An arginine on one of the target's strands, ringed by acidic side chains from the binder, is the landmark of this site. The target is the heme exporter ATP-binding protein (a cytochrome c-type biogenesis protein) of Enterobacteriaceae, possibly just one domain of it, and the binder is an 87-residue minibinder.

Target sequence: MRVTFSGKGSLASGTRQLPSKLLWIGHQPGIKTRLTALENLHFYHRDGDTAQCLEALAQAGLAGFEDIPVNQLSAGQQRRVALARLWLTRATLWILDEPFTAIDVNGVDRLTQRMAQHTEQGGIVILTTHQPLNVAESKIRRISLTQTRAA

Starting binder: MSEEELNIIILKATKEQRKEALEIVKENKEELKGKFGIVNYYDKEDGEWLPIPVPLSKNLKNLKPKDEEIPAIILPLEKIEEIEEEQ

The landmark is target Arg141, which forms salt bridges with binder Asp43, Glu45 and Asp46. The binder's first strand pairs with target strands on both sides, along Val125 to Thr129 and Arg141 to Arg149. Its first helix and neighboring strands cover a hydrophobic face that includes target Trp24, Leu93, Ile95, Ile124 and Ile126.

All structures and binding effects here are computational estimates, which only experiments could confirm. Each mutant carries changes to the binder and is compared with the incumbent, the best design so far.

Changing proline 65 to alanine leaves the modelled interaction about as strong as before. The proline, in the binder's fourth strand, only grazes target Ser144, Leu145 and Thr146, and alanine still brushes the first two, so the ring seems to contribute little. The starting design remains the incumbent.

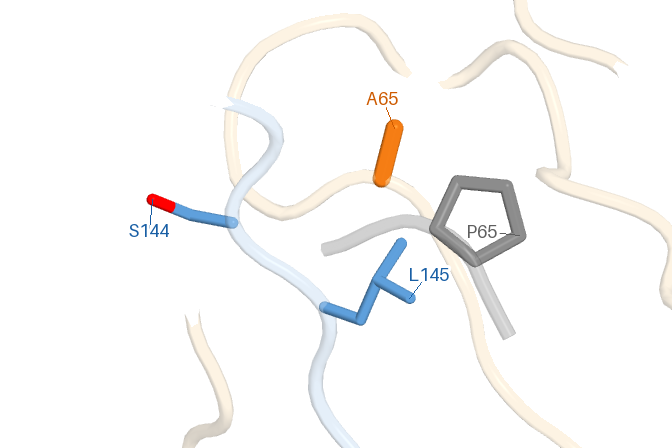
Proline 65 to alanine beside target Ser144 and Leu145, with the old side chain in gray, the new one in orange and target residues in blue. Throughout, dashed lines are the polar contacts of just the one model drawn; only those that persist from model to model count as bonds in the text.

With glutamine 17 to glutamate, phenylalanine 36 to tyrosine and aspartate 43 to arginine, the modelled interaction gets much weaker. In the first helix, Glu17 lacks the glutamine's hydrogen bond to the backbone of target Gly122, while Tyr36 keeps its hydrophobic contacts and adds a hydrogen bond to target Trp24. Arg43 puts a positive charge beside target Arg141, binder Glu45 loses its salt bridge there, and the pose shifts. Repulsion is a plausible cause, though it is not tested alone. The mutant is dropped.

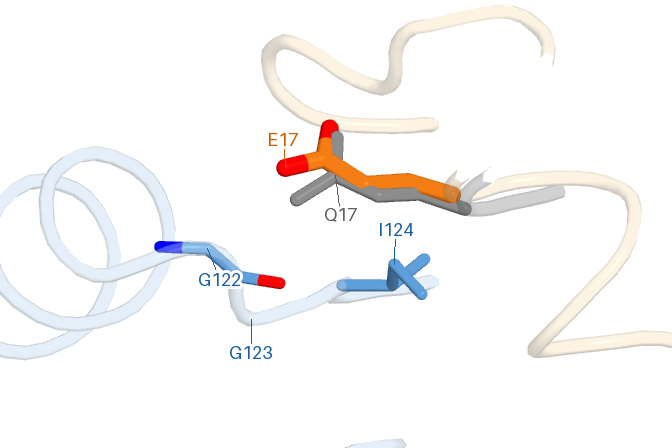
Glutamine 17 to glutamate, with target Gly122, Gly123 and Ile124.

The next mutant combines tyrosine 41 to lysine, proline 53 to serine and lysine 64 to isoleucine, and the predicted effect is strongly negative. Binder Tyr41 and Pro53 rest against target Ile143 and Ile126 respectively, and their polar replacements make no lasting contact. Position 64 loses its backbone hydrogen bond to target Thr146, and binder Asp43 and Glu45 let go of target Arg141. Uncovering the isoleucines may account for part of the loss. The incumbent stays.

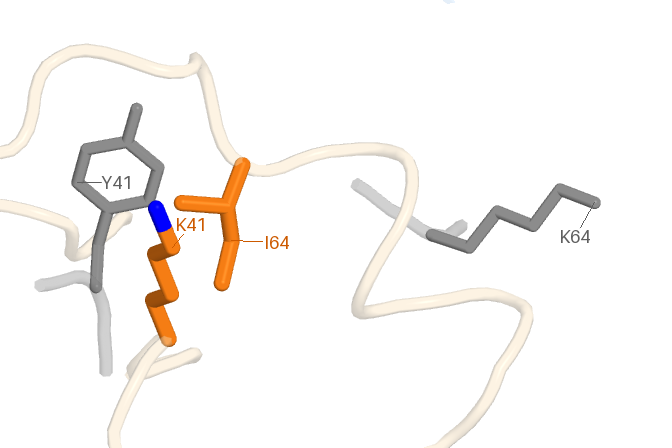
Tyrosine 41 to lysine and lysine 64 to isoleucine, with the old binder overlaid on the new pose and no target residue near enough to draw.

Methionine 1 to isoleucine, glutamate 4 to arginine and glutamate 27 to methionine together have a roughly neutral predicted effect. The binder's N-terminus leaves target Thr148, position 4 gives up its bonds to target His130, Gln147 and Arg149, and position 27 loses its salt bridge to target Lys21. These contacts look dispensable, although a new backbone hydrogen bond from binder Asn62 to target Thr148 may compensate. Nothing is carried forward.

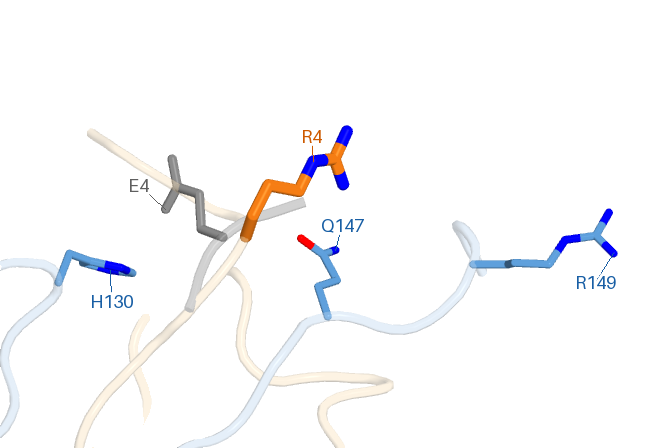
Glutamate 4 to arginine, with target His130, Gln147 and Arg149.

When glutamate 4 to arginine comes with lysine 12 to phenylalanine and alanine 21 to serine, the modelled interaction holds about steady. Arg4 keeps the backbone bond to target Gln147 but not the salt bridge to target Arg149. Phe12, in the loop after the first strand, extends its contact from target Lys139 to Ile140 and Arg141, while binder Ser21 keeps target Leu93 and loses Ile124. Gains and losses may cancel, and the incumbent is unchanged.

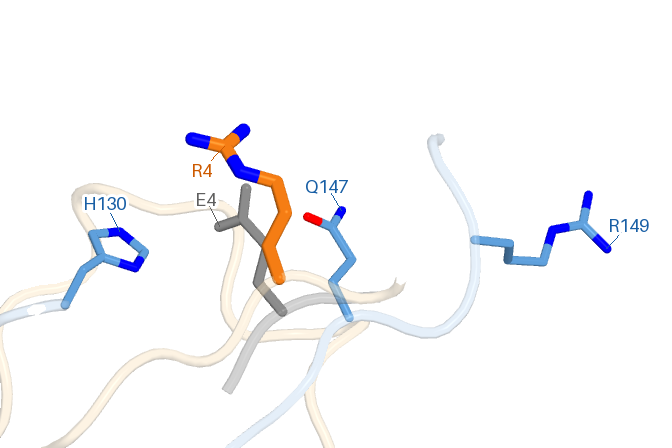
Glutamate 4 to arginine, shown with His130, Gln147 and Arg149 of the target.

Aspartate 43 to glutamate, proline 55 to serine and lysine 64 to phenylalanine make the modelled interaction far weaker. Glu43 preserves the salt bridge to target Arg141, though binder Glu45 loses its own. Pro55, in the third strand, sits against target Ile95, Asp97 and Thr128; serine holds none of them, and binder Pro53 also lifts off target Ile126. Phe64 loses the backbone bond to target Thr146. Lost packing around the prolines is a reasonable suspect, but the changes cannot be separated. All are discarded.

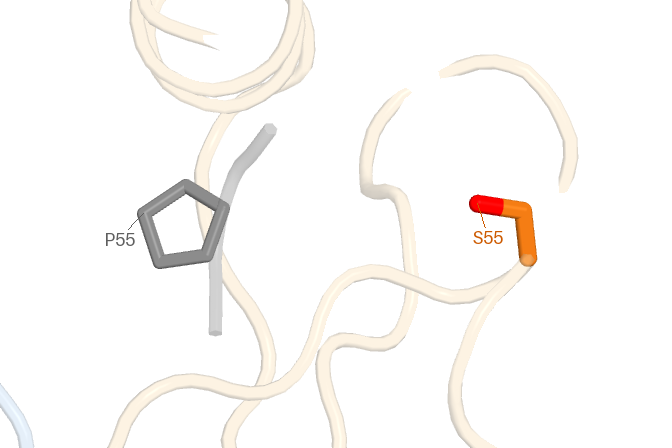
Proline 55 to serine, with the old binder overlaid on the new pose and no target residue within drawing range.

On its own, phenylalanine 36 to leucine makes little predicted difference. Either side chain reaches from the second strand to target Trp24 and Ile95, which suggests that this spot needs hydrophobic bulk more than an aromatic ring. The incumbent keeps its phenylalanine.

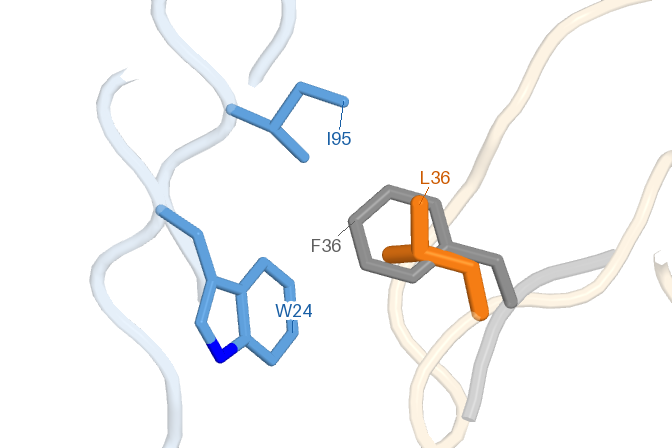
Phenylalanine 36 to leucine, with target Trp24 and Ile95.

For leucine 6 to methionine, isoleucine 9 to valine and glutamate 27 to tyrosine, the predicted effect is close to neutral. Both first-strand positions keep their backbone pairing. Met6 trades target His130 for Thr128, and Val9 still touches target Leu127, Leu133 and Ile140, as befits conservative hydrophobic swaps. The salt bridge from position 27 to target Lys21 again disappears without evident cost. The mutant is not kept.

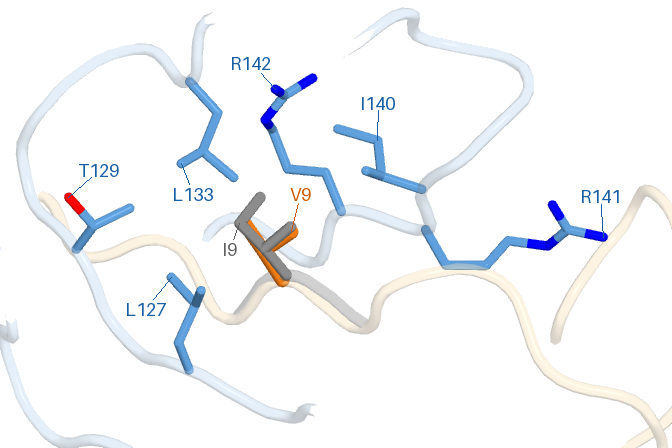
Isoleucine 9 to valine among target Leu127, Leu133 and Ile140.

Changing leucine 63 to glutamate, lysine 64 to glutamate and proline 65 to isoleucine hardly alters the modelled interaction. This stretch of the fourth strand loses steady contact with the target, including Leu63's packing against target Leu145 and Gln147 and position 64's backbone bond to target Thr146. Losing that bond is therefore unlikely to explain the earlier large drops by itself. The incumbent stands.

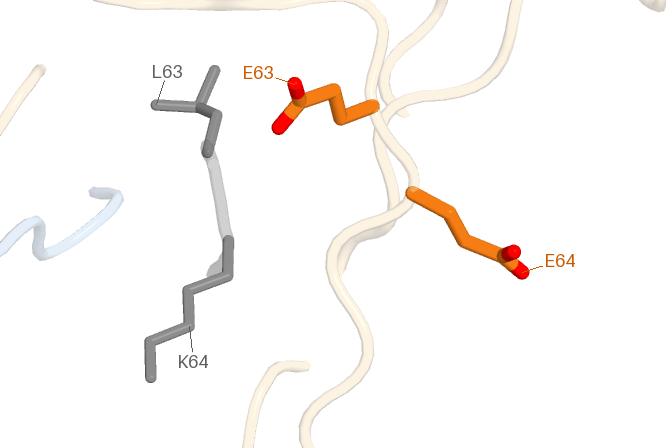
Leucine 63 to glutamate and lysine 64 to glutamate, with the old binder overlaid on the new pose and no target residue close enough to show.

A mutant with glutamate 3 to aspartate, glutamate 5 to glutamine and phenylalanine 36 to leucine comes out about level in predicted strength. Position 3 only skims the target in either form, Gln5 lacks the glutamate's hydrogen bond to target Ser144, and Leu36 again covers target Trp24 and Ile95. The start of the first strand appears tolerant. These changes are set aside.

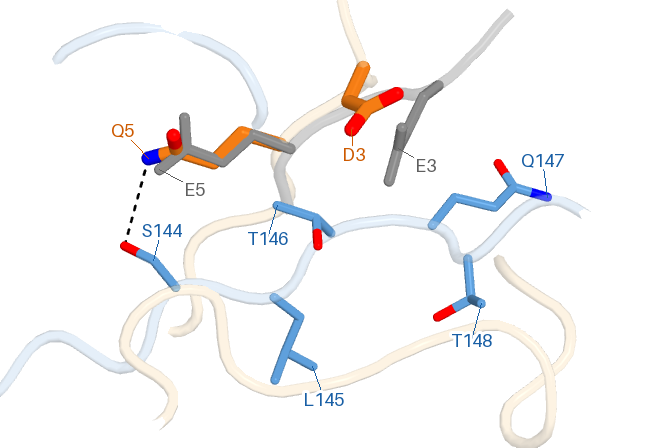
Glutamate 5 to glutamine and glutamate 3 to aspartate, along target Ser144 to Thr148.

Glutamate 5 to arginine has no appreciable predicted effect. The hydrogen bond to target Ser144 gives way to one from the binder backbone to target His130. Since even a charge reversal is tolerated, this side chain probably matters little, and the incumbent remains.

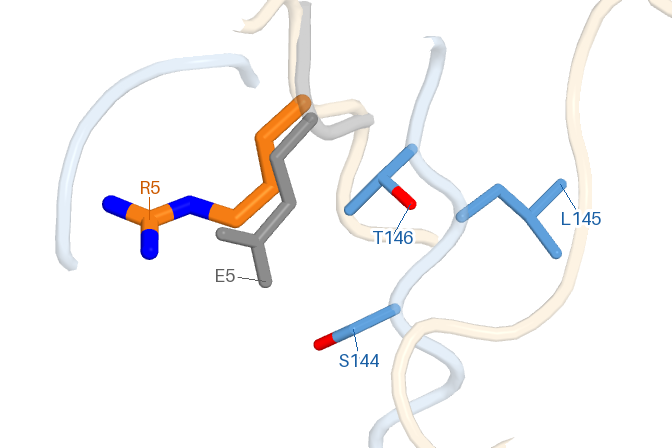
Glutamate 5 to arginine, with target Ser144, Leu145 and Thr146.

After lysine 66 to serine, the modelled interaction is much the same. This loop residue keeps its backbone pairing with target Ser144, and the serine adds hydrogen bonds to target Thr146 and the Ser144 backbone. Such bonds may merely replace ones made with water. The change is not adopted.

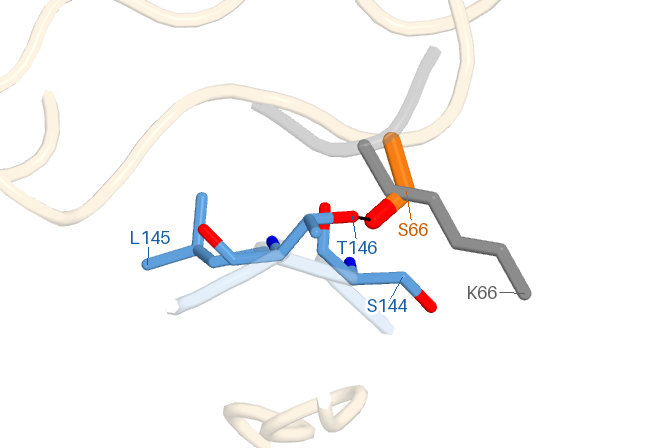
Lysine 66 to serine beside target Ser144, Leu145 and Thr146.

With isoleucine 9 to tyrosine, glutamine 17 to asparagine and lysine 35 to histidine, the modelled interaction gets stronger. Tyr9 retains the backbone pairing with target Leu127 and the packing against Leu127 and Leu133. It exchanges target Ile140 for Thr129 and Arg142, and hydrogen-bonds to the backbone of target Leu133. Asn17 stays on target Ile124 without the bond to Gly122, and His35 lies against target Trp24 as the lysine does. Nearby, binder Ala13 gains a backbone bond to target Lys139.

A ring that fills space and ends in a hydroxyl makes Tyr9 an appealing explanation, but no mutant isolates it. All three changes pass into the new incumbent.

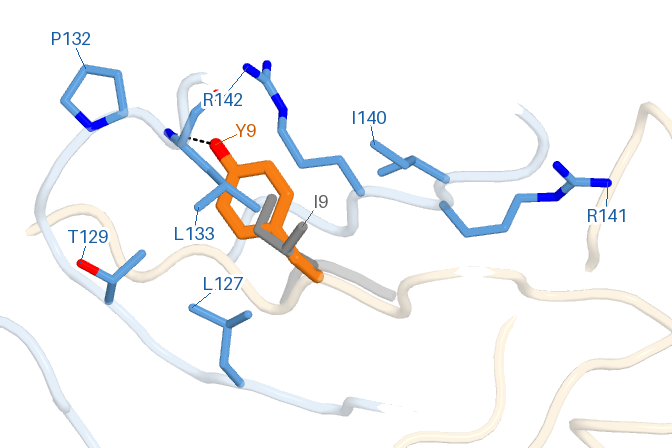
Isoleucine 9 to tyrosine, with target Leu127, Thr129, Leu133, Ile140 and Arg142.

The predicted effect of glutamate 3 to lysine, glutamate 45 to arginine and proline 55 to alanine is negative. Position 3 remains marginal. Arg45 replaces a salt bridge with a like charge next to target Arg141, and Ala55 only brushes target Ile95 and Asp97, where the proline packs. Both echo earlier weakened mutants, so either or both may be responsible. The incumbent is retained.

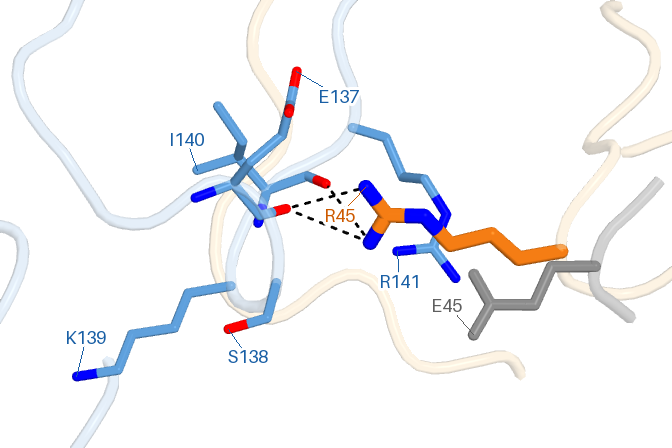
Glutamate 45 to arginine, with target Lys139, Ile140 and Arg141.

Asparagine 7 to glutamate, made alone, weakens the modelled interaction. This first-strand residue keeps its backbone bond to target Thr129 and its hydrogen bond to target Ser144, and even gains a salt bridge to target Arg142, while binder Glu5 loses its bond to Ser144. The contacts do not readily explain the result; stripping water from a carboxylate here may cost more than the salt bridge returns. Asn7 stays.

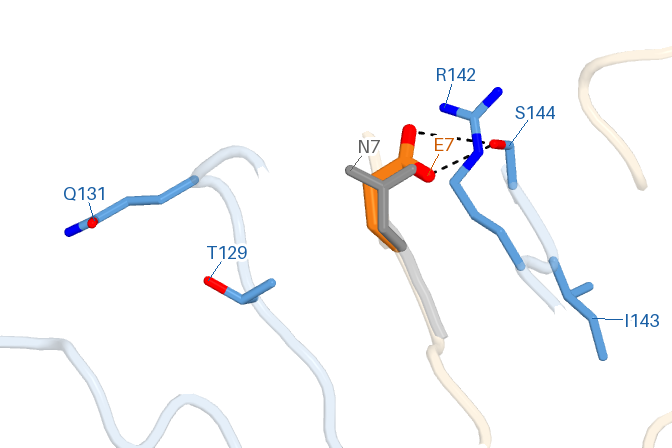
Asparagine 7 to glutamate, with target Thr129, Arg142 and Ser144.

Changing isoleucine 24 to arginine is about neutral for the modelled interaction. The isoleucine, in the first helix, contacts target Lys21, Leu22 and Leu93. Arginine keeps Leu93 and hydrogen-bonds to the backbone of target Ser20, so its long aliphatic stem may partly stand in for the isoleucine. The incumbent does not change.

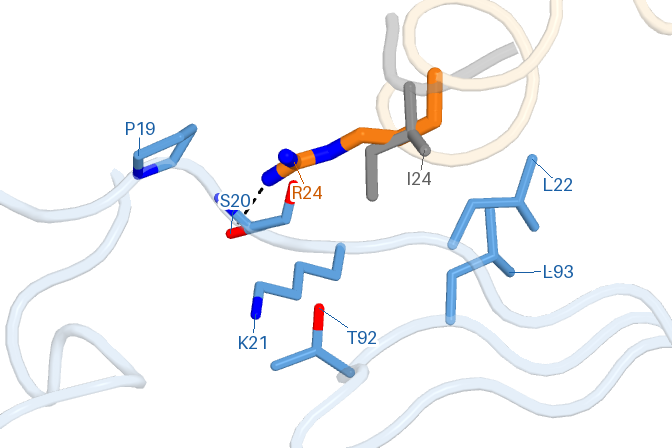
Isoleucine 24 to arginine, with target Ser20, Lys21, Leu22 and Leu93.

For leucine 50 to serine, the predicted effect is positive. The leucine, in the third strand, has only a glancing contact with target Arg141, and the serine has no persistent contact at all. Elsewhere, binder Ile8 and Val39 settle against target Ile143 as binder Ile52 leaves it. The benefit may come from repacking, but the contacts at position 50 do not explain it. This mutant becomes the incumbent.

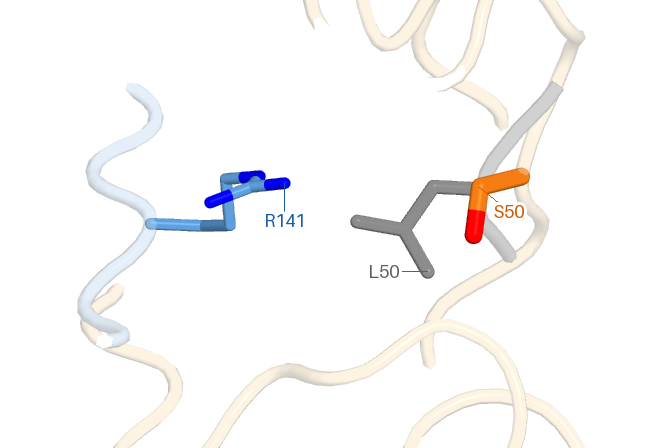
Leucine 50 to serine, with target Arg141.

Combining isoleucine 24 to tryptophan, aspartate 46 to tryptophan and lysine 66 to tyrosine gives a large negative predicted effect. Binder Trp24 touches target Ser20, Lys21 and Leu22 but loses Leu93, which both isoleucine and arginine reach. Trp46 leans on target Arg141 without the aspartate's salt bridge, while Tyr66 keeps the backbone pairing with target Ser144. The lost salt bridge and the lost Leu93 contact are both plausible contributors. The mutant is dropped.

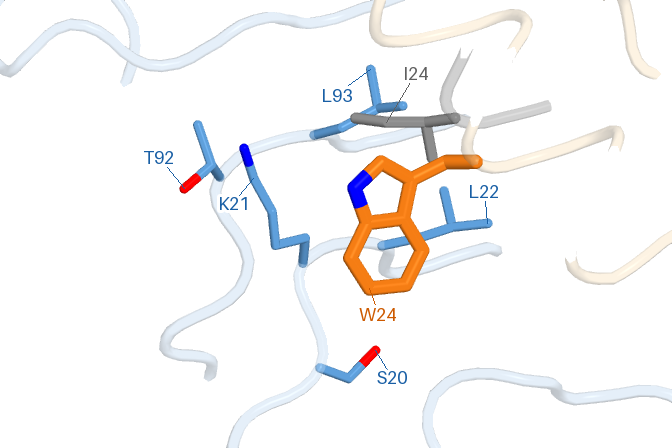
Isoleucine 24 to tryptophan, with target Ser20, Lys21, Leu22 and Leu93.

The best design overall carries isoleucine 9 to tyrosine, glutamine 17 to asparagine, lysine 35 to histidine and leucine 50 to serine. Its modelled interaction is much stronger than that of the starting design, and its interface is predicted with confidence.

Final binder: MSEEELNIYILKATKENRKEALEIVKENKEELKGHFGIVNYYDKEDGEWSPIPVPLSKNLKNLKPKDEEIPAIILPLEKIEEIEEEQ

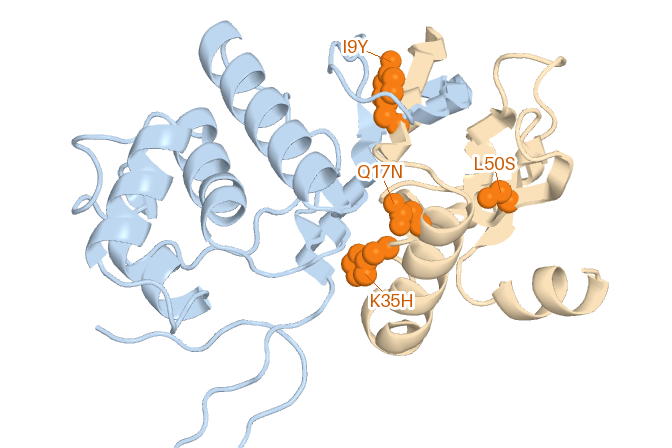
The whole final complex, with the target in pale blue, the binder in pale orange and side chains that differ from the start as orange spheres.

Against this target, the predictions favor a binder strand that pairs on both sides, with hydrophobic residues at positions 6, 8, 10 and 11 and neutral asparagine at 7. Tyrosine at 9, alongside Asn17 and His35, and a small serine at 50 accompany the predicted gains. The target's hydrophobic face is well served by binder Tyr41 on target Ile143, binder Pro53 and Pro55 on target Ile126 and Ile95, phenylalanine or leucine at 36 on target Trp24, and a side chain at 24 that reaches target Leu93. Binder positions 1, 3 to 5, 27 and 63 to 66 look more forgiving.

The predictions also favor keeping binder positions 43, 45 and 46 acidic around target Arg141. Arginine or tryptophan in that cluster, and replacements for Tyr41, Pro53 or Pro55, are best avoided: they appear only in mutants predicted to be weaker, though always alongside other changes. Glutamate at 7 is disfavored on its own, a reminder that an added salt bridge need not strengthen the modelled interaction.